# Fitting a minibinder to a bacterial nucleotidyl transferase domain

The target is a bacterial protein containing a polymerase nucleotidyl transferase domain. Its site combines a helical surface of leucines and acidic residues with neighboring loops.

Target sequence: MMLREQQKVNLKIILTERLKISYSEIAEFCQRWNITELALFGSVLREDFHPNSDIDILVVYDSSCQLTLSKLLDMQEELEIKFGRAVDLVEKAMIKNPYRLANILNTYQVIYAKQ

Starting 72-residue minibinder: HPLTRLELSALVRARIREHFETFSKEHPLNGGKISLLSIEYEPDRVIVRMRFIDKKGDPVDAVLVIPIASLQ

The two are predicted to dock like this:
């Protein structure tokens, strides 16, 4: 459970120090790839994050767009190049396990949402 | 040297692209759409679960198993 003020400060530090990316860069990426929501989850939000940790990312795509496997792999590659870390890119709609989904949604942090 | 997690991810991505190209030639996909469900890393292999939509609009799941030893 995170206080609103601590969560806000933690996100800025996470973006600048762990991911080395700005909110505007994230927004540009999401708009280019037709992502309507992008969130972080997993160890990147925690103190046990380390140099070999993956970046776990949850995305929601615009339902009016066709997301192909090729595009998803290109997105993953672009993020891995940017972060210098392996990225676990997970589409929210494709999560079959309701307990995994609930756990992610209880711990995740949205960093981009299309208005 | 042993593969880093980032190097492994890149090799797995390349293998998925190769498999998708071969799969599409052997199994024509109405609409041309495959979705990635999960990539699971085990000590000796990587399990890639995918979903595609057939001509009638019904989901069909596929599994690609990649032995890590094969990712030279």
């Amino acid at each position: 459970m995170m206080l609103r003020e601590q969560q806000k400060v933690n996100l800025k530090i996470i973006l600048t120090e762990r991911l080395k990316i700005s909110y505007s860069e994230i927004a540009e990426f999401c708009q280019r790839w037709n992502i309507t929501e992008l969130a972080l989850f997993g160890s990147v939000l925690r103190e046990d994050f380390h140099p070999n940790s993956d970046i776990d990312i949850l995305v929601v795509y615009d339902s009016s767009c066709q997301l192909t496997l090729s595009k998803l792999l290109d997105m993953q590659e672009e993020l891995e190049i940017k972060f210098g870390r392996a990225v676990d890119l997970v589409e929210k709609a494709m999560i079959k396990n309701p307990y995994r989904l609930a756990n992610i949604l209880n711990t995740y942090q949205v960093i981009y949402a299309k208005q | 040297h042993p593969l880093t997690r980032l190097e492994l991810s890149a090799l797995v991505r390349a293998r998925i692209r190769e498999h998708f190209e071969t799969f599409s030639k052997e199994h024509p996909l109405n609409g041309g759409k495959i979705s990635l469900l999960s990539i699971e890393y085990e000590p000796d292999r990587v399990i890639v679960r995918m979903r595609f939509i057939d001509k009638k609009g019904d989901p069909v799941d596929a599994v690609l198993v990649i032995p890590i030893a094969s990712l030279q």

All structures and outcomes here are computed rather than measured, so read every effect on binding as a prediction. Each candidate adds binder mutations to the reference, the best design so far, and is compared with it.

## The first helix and the loop after it

Problem: Binder I16 rests against target L69 and L73, and binder F20 against target L69. What does I16->W + F20->Y do?

Solution: Predicted affinity decreases sharply. Both new rings keep those partners, but binder I34 loses its backbone hydrogen bond to target L69. The added bulk may push the loop away.

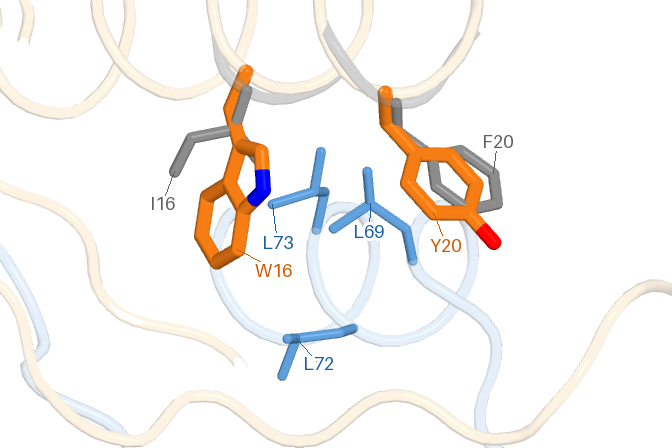
I16->W + F20->Y beside target L69, L72 and L73, with old side chains gray, new ones orange and target residues blue. Dashes in these pictures mark polar contacts in a single prediction; a bond that most other predictions lack is treated as absent in the text.

Problem: Binder loop residues G31 and A69 make no steady target contact. What follows from G31->A + A69->E?

Solution: Predicted affinity holds about level, and the reference stays. Neither replacement engages the target, which probably explains it.

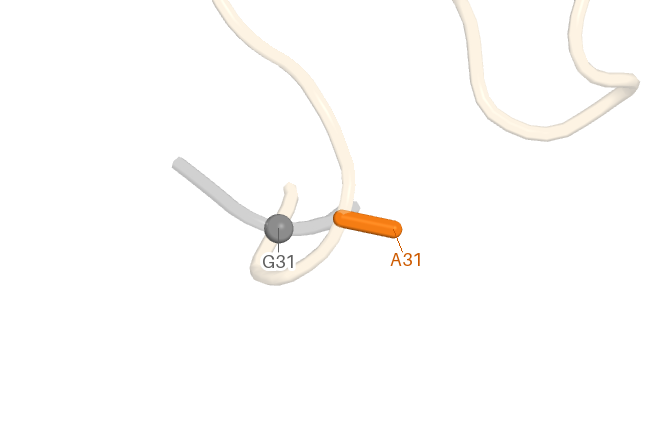
G31->A, with no target residue near enough to draw.

Problem: Binder F20 lies against target L69, while binder K33, in the loop, grazes target Q66. How does F20->Q + K33->Y fare?

Solution: Predicted affinity increases, and this candidate becomes the reference. Binder Q20 still touches target L69 and adds a hydrogen bond to target S70, while binder Y33 finds no steady partner. The new bond may help, though neither mutation is tested alone.

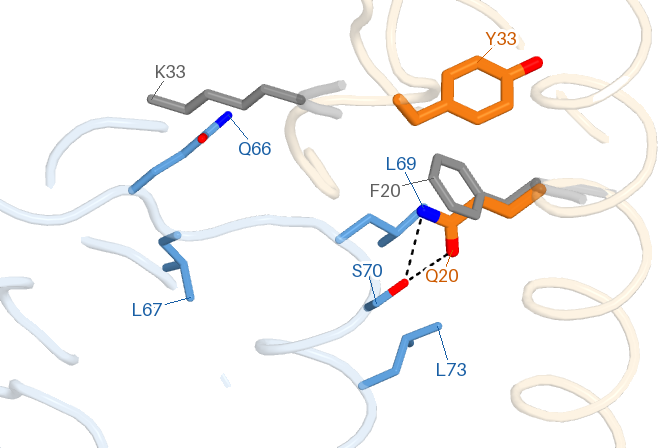
F20->Q + K33->Y near target Q66, L69 and S70.

Problem: On the first helix, binder R13 touches target L73 and E77, hydrogen-bonds to target Q76 and forms a salt bridge with target E80. Binder I16 covers target L69 and L73, and binder I34 brushes target T68 and L69. What happens with R13->N + I16->Y + I34->H?

Solution: There is a large decrease in predicted affinity. No reliable bound arrangement emerges, so the new contacts are unknown. Removing arginine's polar network while crowding the leucines is a plausible cause.

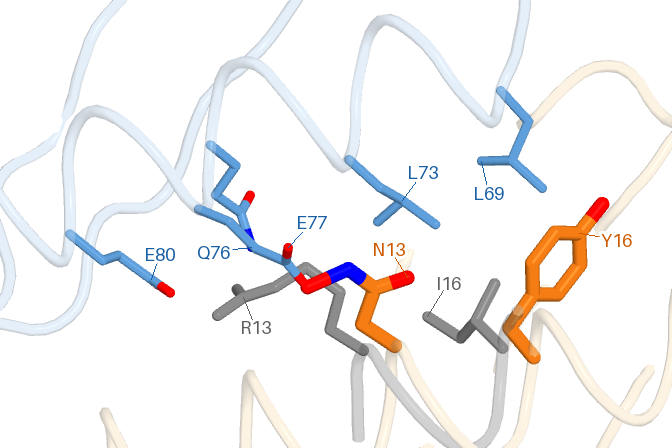
R13->N + I16->Y with target L69, L73, Q76, E77 and E80.

## The loop and the first strand

Problem: Binder L36, on the first strand, contacts target L69 and L72, while binder Y33 and S38 lack steady partners. What comes of Y33->L + L36->E + S38->T?

Solution: Predicted affinity increases, and all three mutations carry forward. Binder L33 meets target Q66, binder E36 meets target K96, and binder T38 stays clear. Backbone hydrogen bonds now join binder G32 to target L69 and binder I34 to target L67.

This closer seating of the loop may outweigh losing the bond from binder Q20 to target S70 and the contact of binder L37 with target M94. Binder R51 also no longer sits near the like-charged target K96. No single mutation can take the credit.

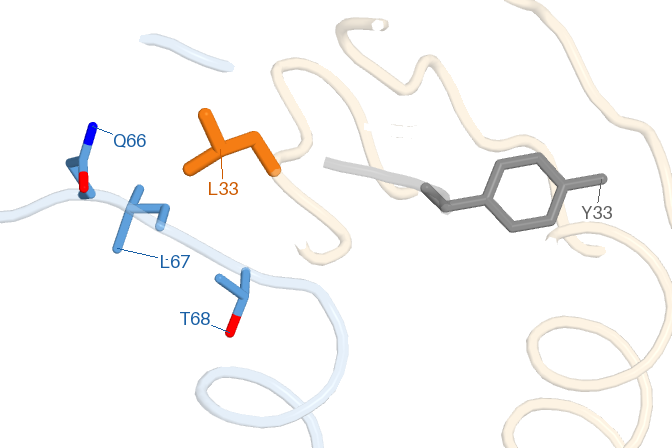
Y33->L beside target Q66, L67 and T68.

Problem: Binder L33 touches target Q66, and binder I34 lies against target T68 and L69 while bonding to the backbone of target L67. Does L33->K + I34->V change anything?

Solution: Predicted affinity barely moves, so the reference stands. All those contacts persist, probably because valine resembles isoleucine and a backbone bond needs no particular side chain.

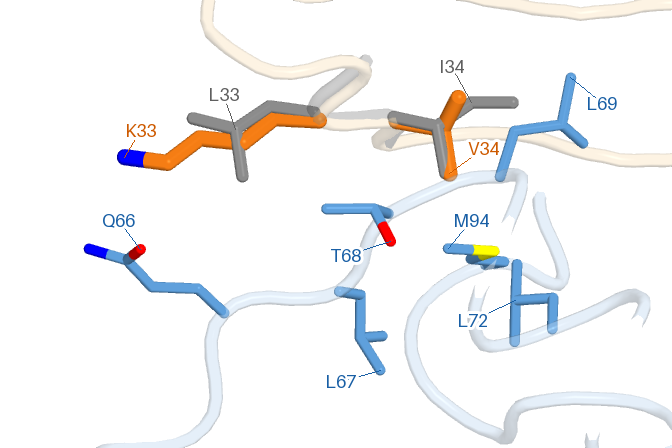
L33->K + I34->V along target Q66, L67, T68 and L69.

## Across the target's helical face

Problem: Binder A10 skims target E80, binder R13 spans target L73, Q76, E77 and E80, and binder Q20 touches target L69. Where does A10->Y + R13->Y + Q20->R lead?

Solution: Predicted affinity decreases. Binder Y10 leans on target E80, and binder R20 keeps the contact with target L69. Binder Y13 reaches all of arginine's partners, but loses the hydrogen bond to target Q76 and trades the salt bridge with target E80 for a hydrogen bond. Neutral rings may suit this acidic patch poorly when nothing replaces the lost charge.

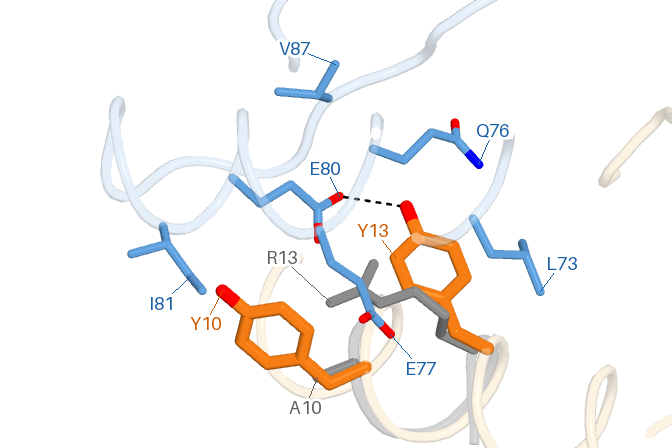
A10->Y + R13->Y facing target L73, Q76, E77 and E80.

Problem: Binder I16 sits on target L69 and L73, and binder E36 on target K96. What should we expect from I16->R + E36->W?

Solution: Predicted affinity decreases steeply, and the binder cannot be placed with confidence. Burying a charge against leucines is a likely cost, although the tryptophan may contribute.

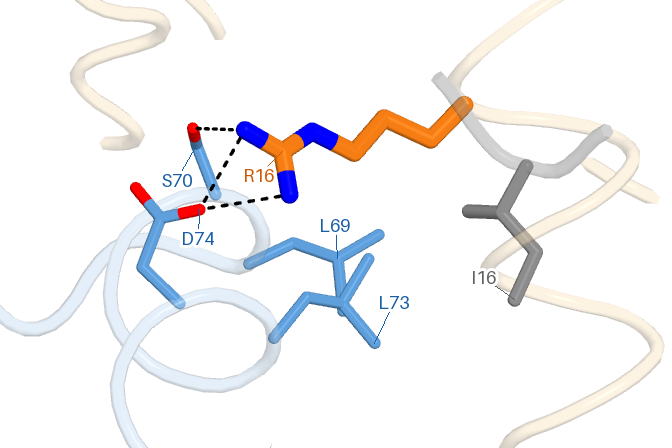
I16->R near target L69, S70, L73 and D74.

Problem: Binder S9 hydrogen-bonds to target E80, the salt-bridge partner of binder R13 one helical turn away. How does S9->K + R13->N compare?

Solution: Predicted affinity is essentially unchanged, and the reference remains. Binder N13 reaches only target E77, forming a hydrogen bond. Binder K9 takes over the salt bridge to target E80, touches target A86 and bonds to the backbone of target V87. The lysine seems to compensate for the missing arginine.

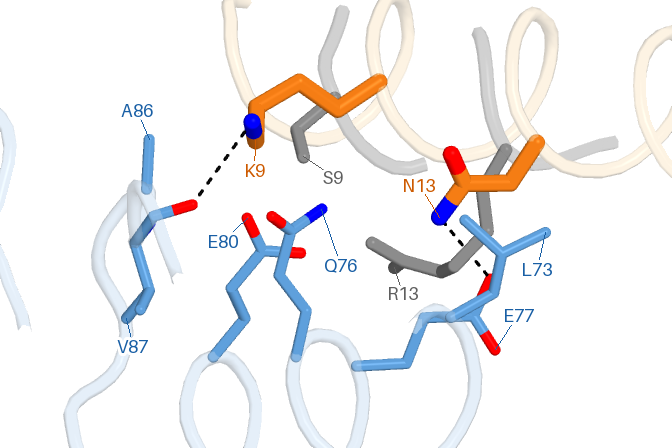
S9->K + R13->N with target E77, E80, A86 and V87.

## The strands and the helix beside them

Problem: Binder G31 grazes target T68, and binder F52, on the second strand, contacts target L69. What is the effect of G31->N + F52->W?

Solution: Predicted affinity stays about the same, and neither mutation is kept. Both contacts persist, suggesting that the larger ring fits but adds little.

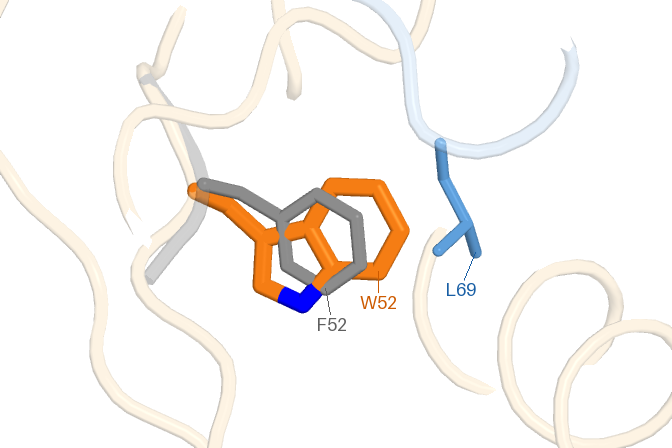
F52->W beside target L69.

Problem: Binder L6, early in the first helix, nestles against target E80, G84 and R85. Binder F52 touches target L69, which binder M50 only just reaches. What about L6->D + M50->R + F52->Y?

Solution: Predicted affinity decreases greatly, leaving no trustworthy complex to inspect. Aspartate could repel target E80, and arginine could disturb the nonpolar packing near target L69, but the effects cannot be separated.

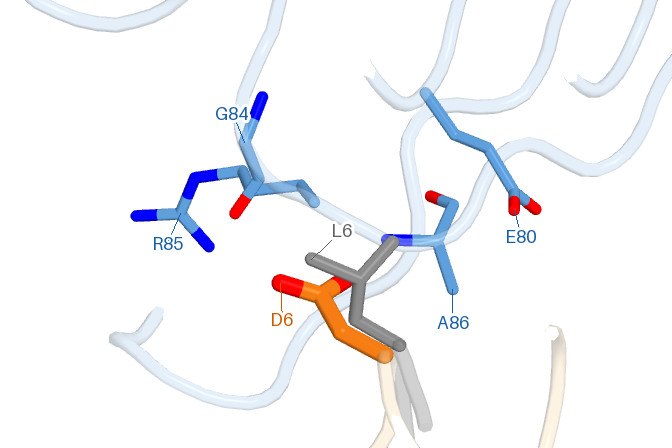
L6->D with target E80, G84, R85 and A86.

Problem: Binder S9 bonds to target E80, binder A10 brushes that same residue, and binder E36 touches target K96. Which way does S9->K + A10->H + E36->W go?

Solution: This candidate's predicted affinity decreases. Binder K9 touches target A86 without forming a salt bridge, binder H10 has no steady partner, and binder W36 meets target M94. Binder L6 loses target G84 and R85, and binder R13 loses its bond to target Q76. With that arginine still present, the lysine may have no vacancy to fill, though the other mutations could also be responsible.

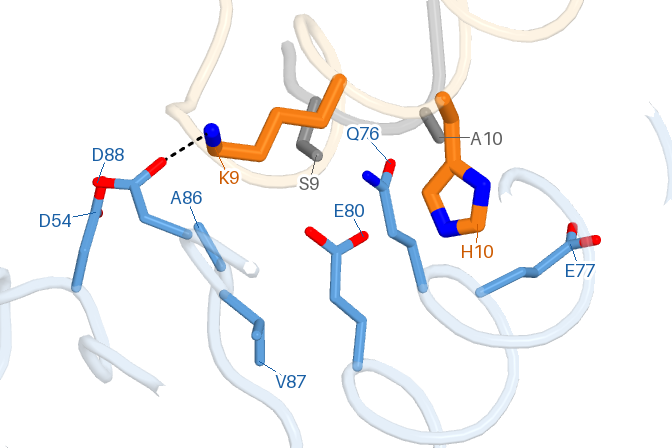
S9->K + A10->H near target Q76, E80 and A86.

Problem: Binder E21, on the first helix, has no steady target contact, while binder E36 rests on target K96. What does E21->A + E36->H bring?

Solution: Little changes in predicted affinity, and the reference is retained. Binder A21 stays clear, and binder H36 touches target M94 instead. The glutamate's contact appears replaceable.

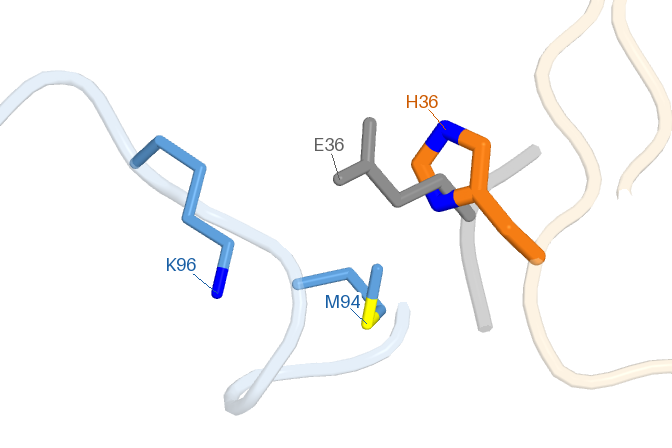
E36->H with target M94 and K96.

Problem: Binder R13 makes polar bonds to target Q76 and E80, and binder I16 covers target L69 and L73. How does the design respond to R13->I + I16->K?

Solution: A large decrease in predicted affinity follows, with no dependable placement of the binder. The pair probably reverses the pattern the target favors, offering a nonpolar group to the acids and a charge to the leucines.

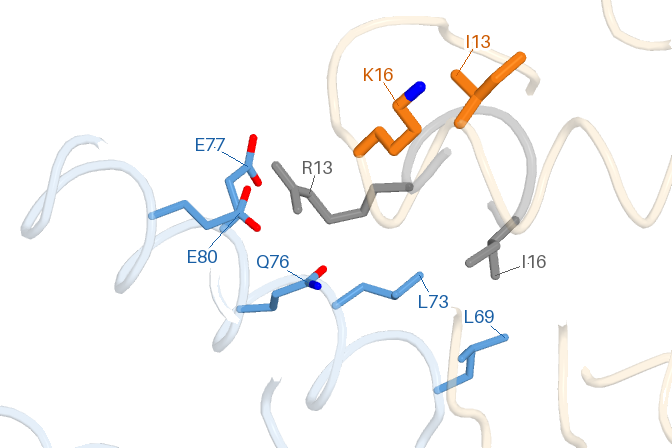
R13->I + I16->K with target L69, L73, Q76, E77 and E80.

Problem: Binder E36 contacts target K96, while binder V65, on the third strand, has no steady partner. What results from E36->R + V65->T?

Solution: Predicted affinity is roughly unchanged, so the reference stays. Binder T65 remains out of contact, and binder R36 brings a positive charge near target K96. Tolerance of that reversal suggests that charge pairing matters little here.

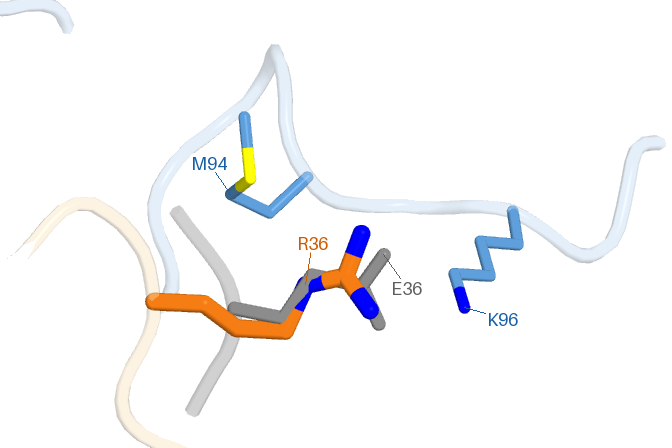
E36->R beside target M94 and K96.

Problem: Neither binder H19, on the first helix, nor binder K56, in a loop, steadily touches the target. What does H19->F + K56->D do?

Solution: Predicted affinity increases, making this candidate the reference. Neither new residue engages the target, so the contacts do not explain the gain.

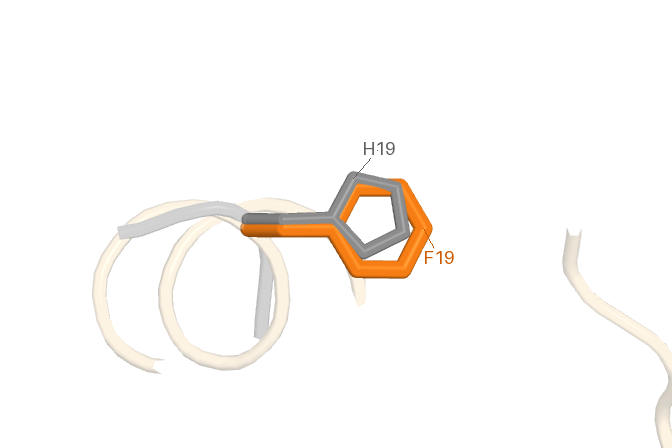
H19->F, with no target residue close enough to show.

## The whole interface

The best design carries H19->F + F20->Q + K33->L + L36->E + S38->T + K56->D. Its predicted affinity increases greatly over the start, and its interface is modeled with confidence.

Final sequence: HPLTRLELSALVRARIREFQETFSKEHPLNGGLISELTIEYEPDRVIVRMRFIDKDGDPVDAVLVIPIASLQ

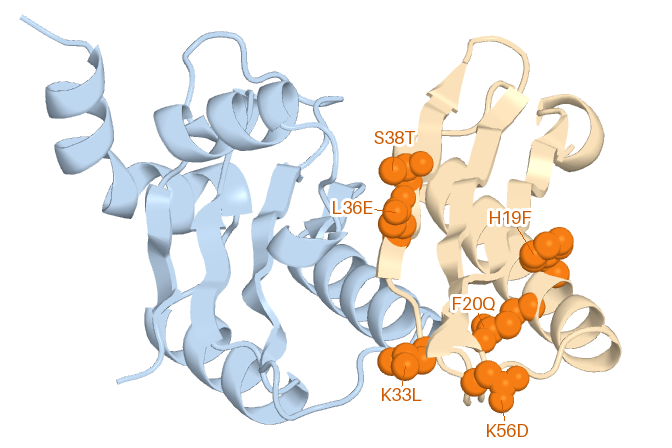
The final complex, with the target pale blue, the binder pale orange and side chains that differ from the start as orange spheres.

The predictions favor a first helix that matches the target's chemistry patch by patch. Binder R13 and R17 supply positive charge to target D74, E77 and E80, helped by a hydrogen bond from binder S9, while binder R5 pairs with target D54. Nonpolar binder L6 fits beside target G84 and R85, and compact, nonpolar binder I16 covers target L69 and L73.

They also favor a closely seated loop, with binder G32 and I34 bonding to the target backbone, and binder Q20, L37 and F52 gathered around target L69. Binder positions 33 and 36 accept varied side chains.

The changes to avoid appear to be large rings or charges at binder position 16, acid at position 6, and removal of the charge at position 13 without a nearby substitute. Each of these warnings rests on candidates carrying several mutations at once.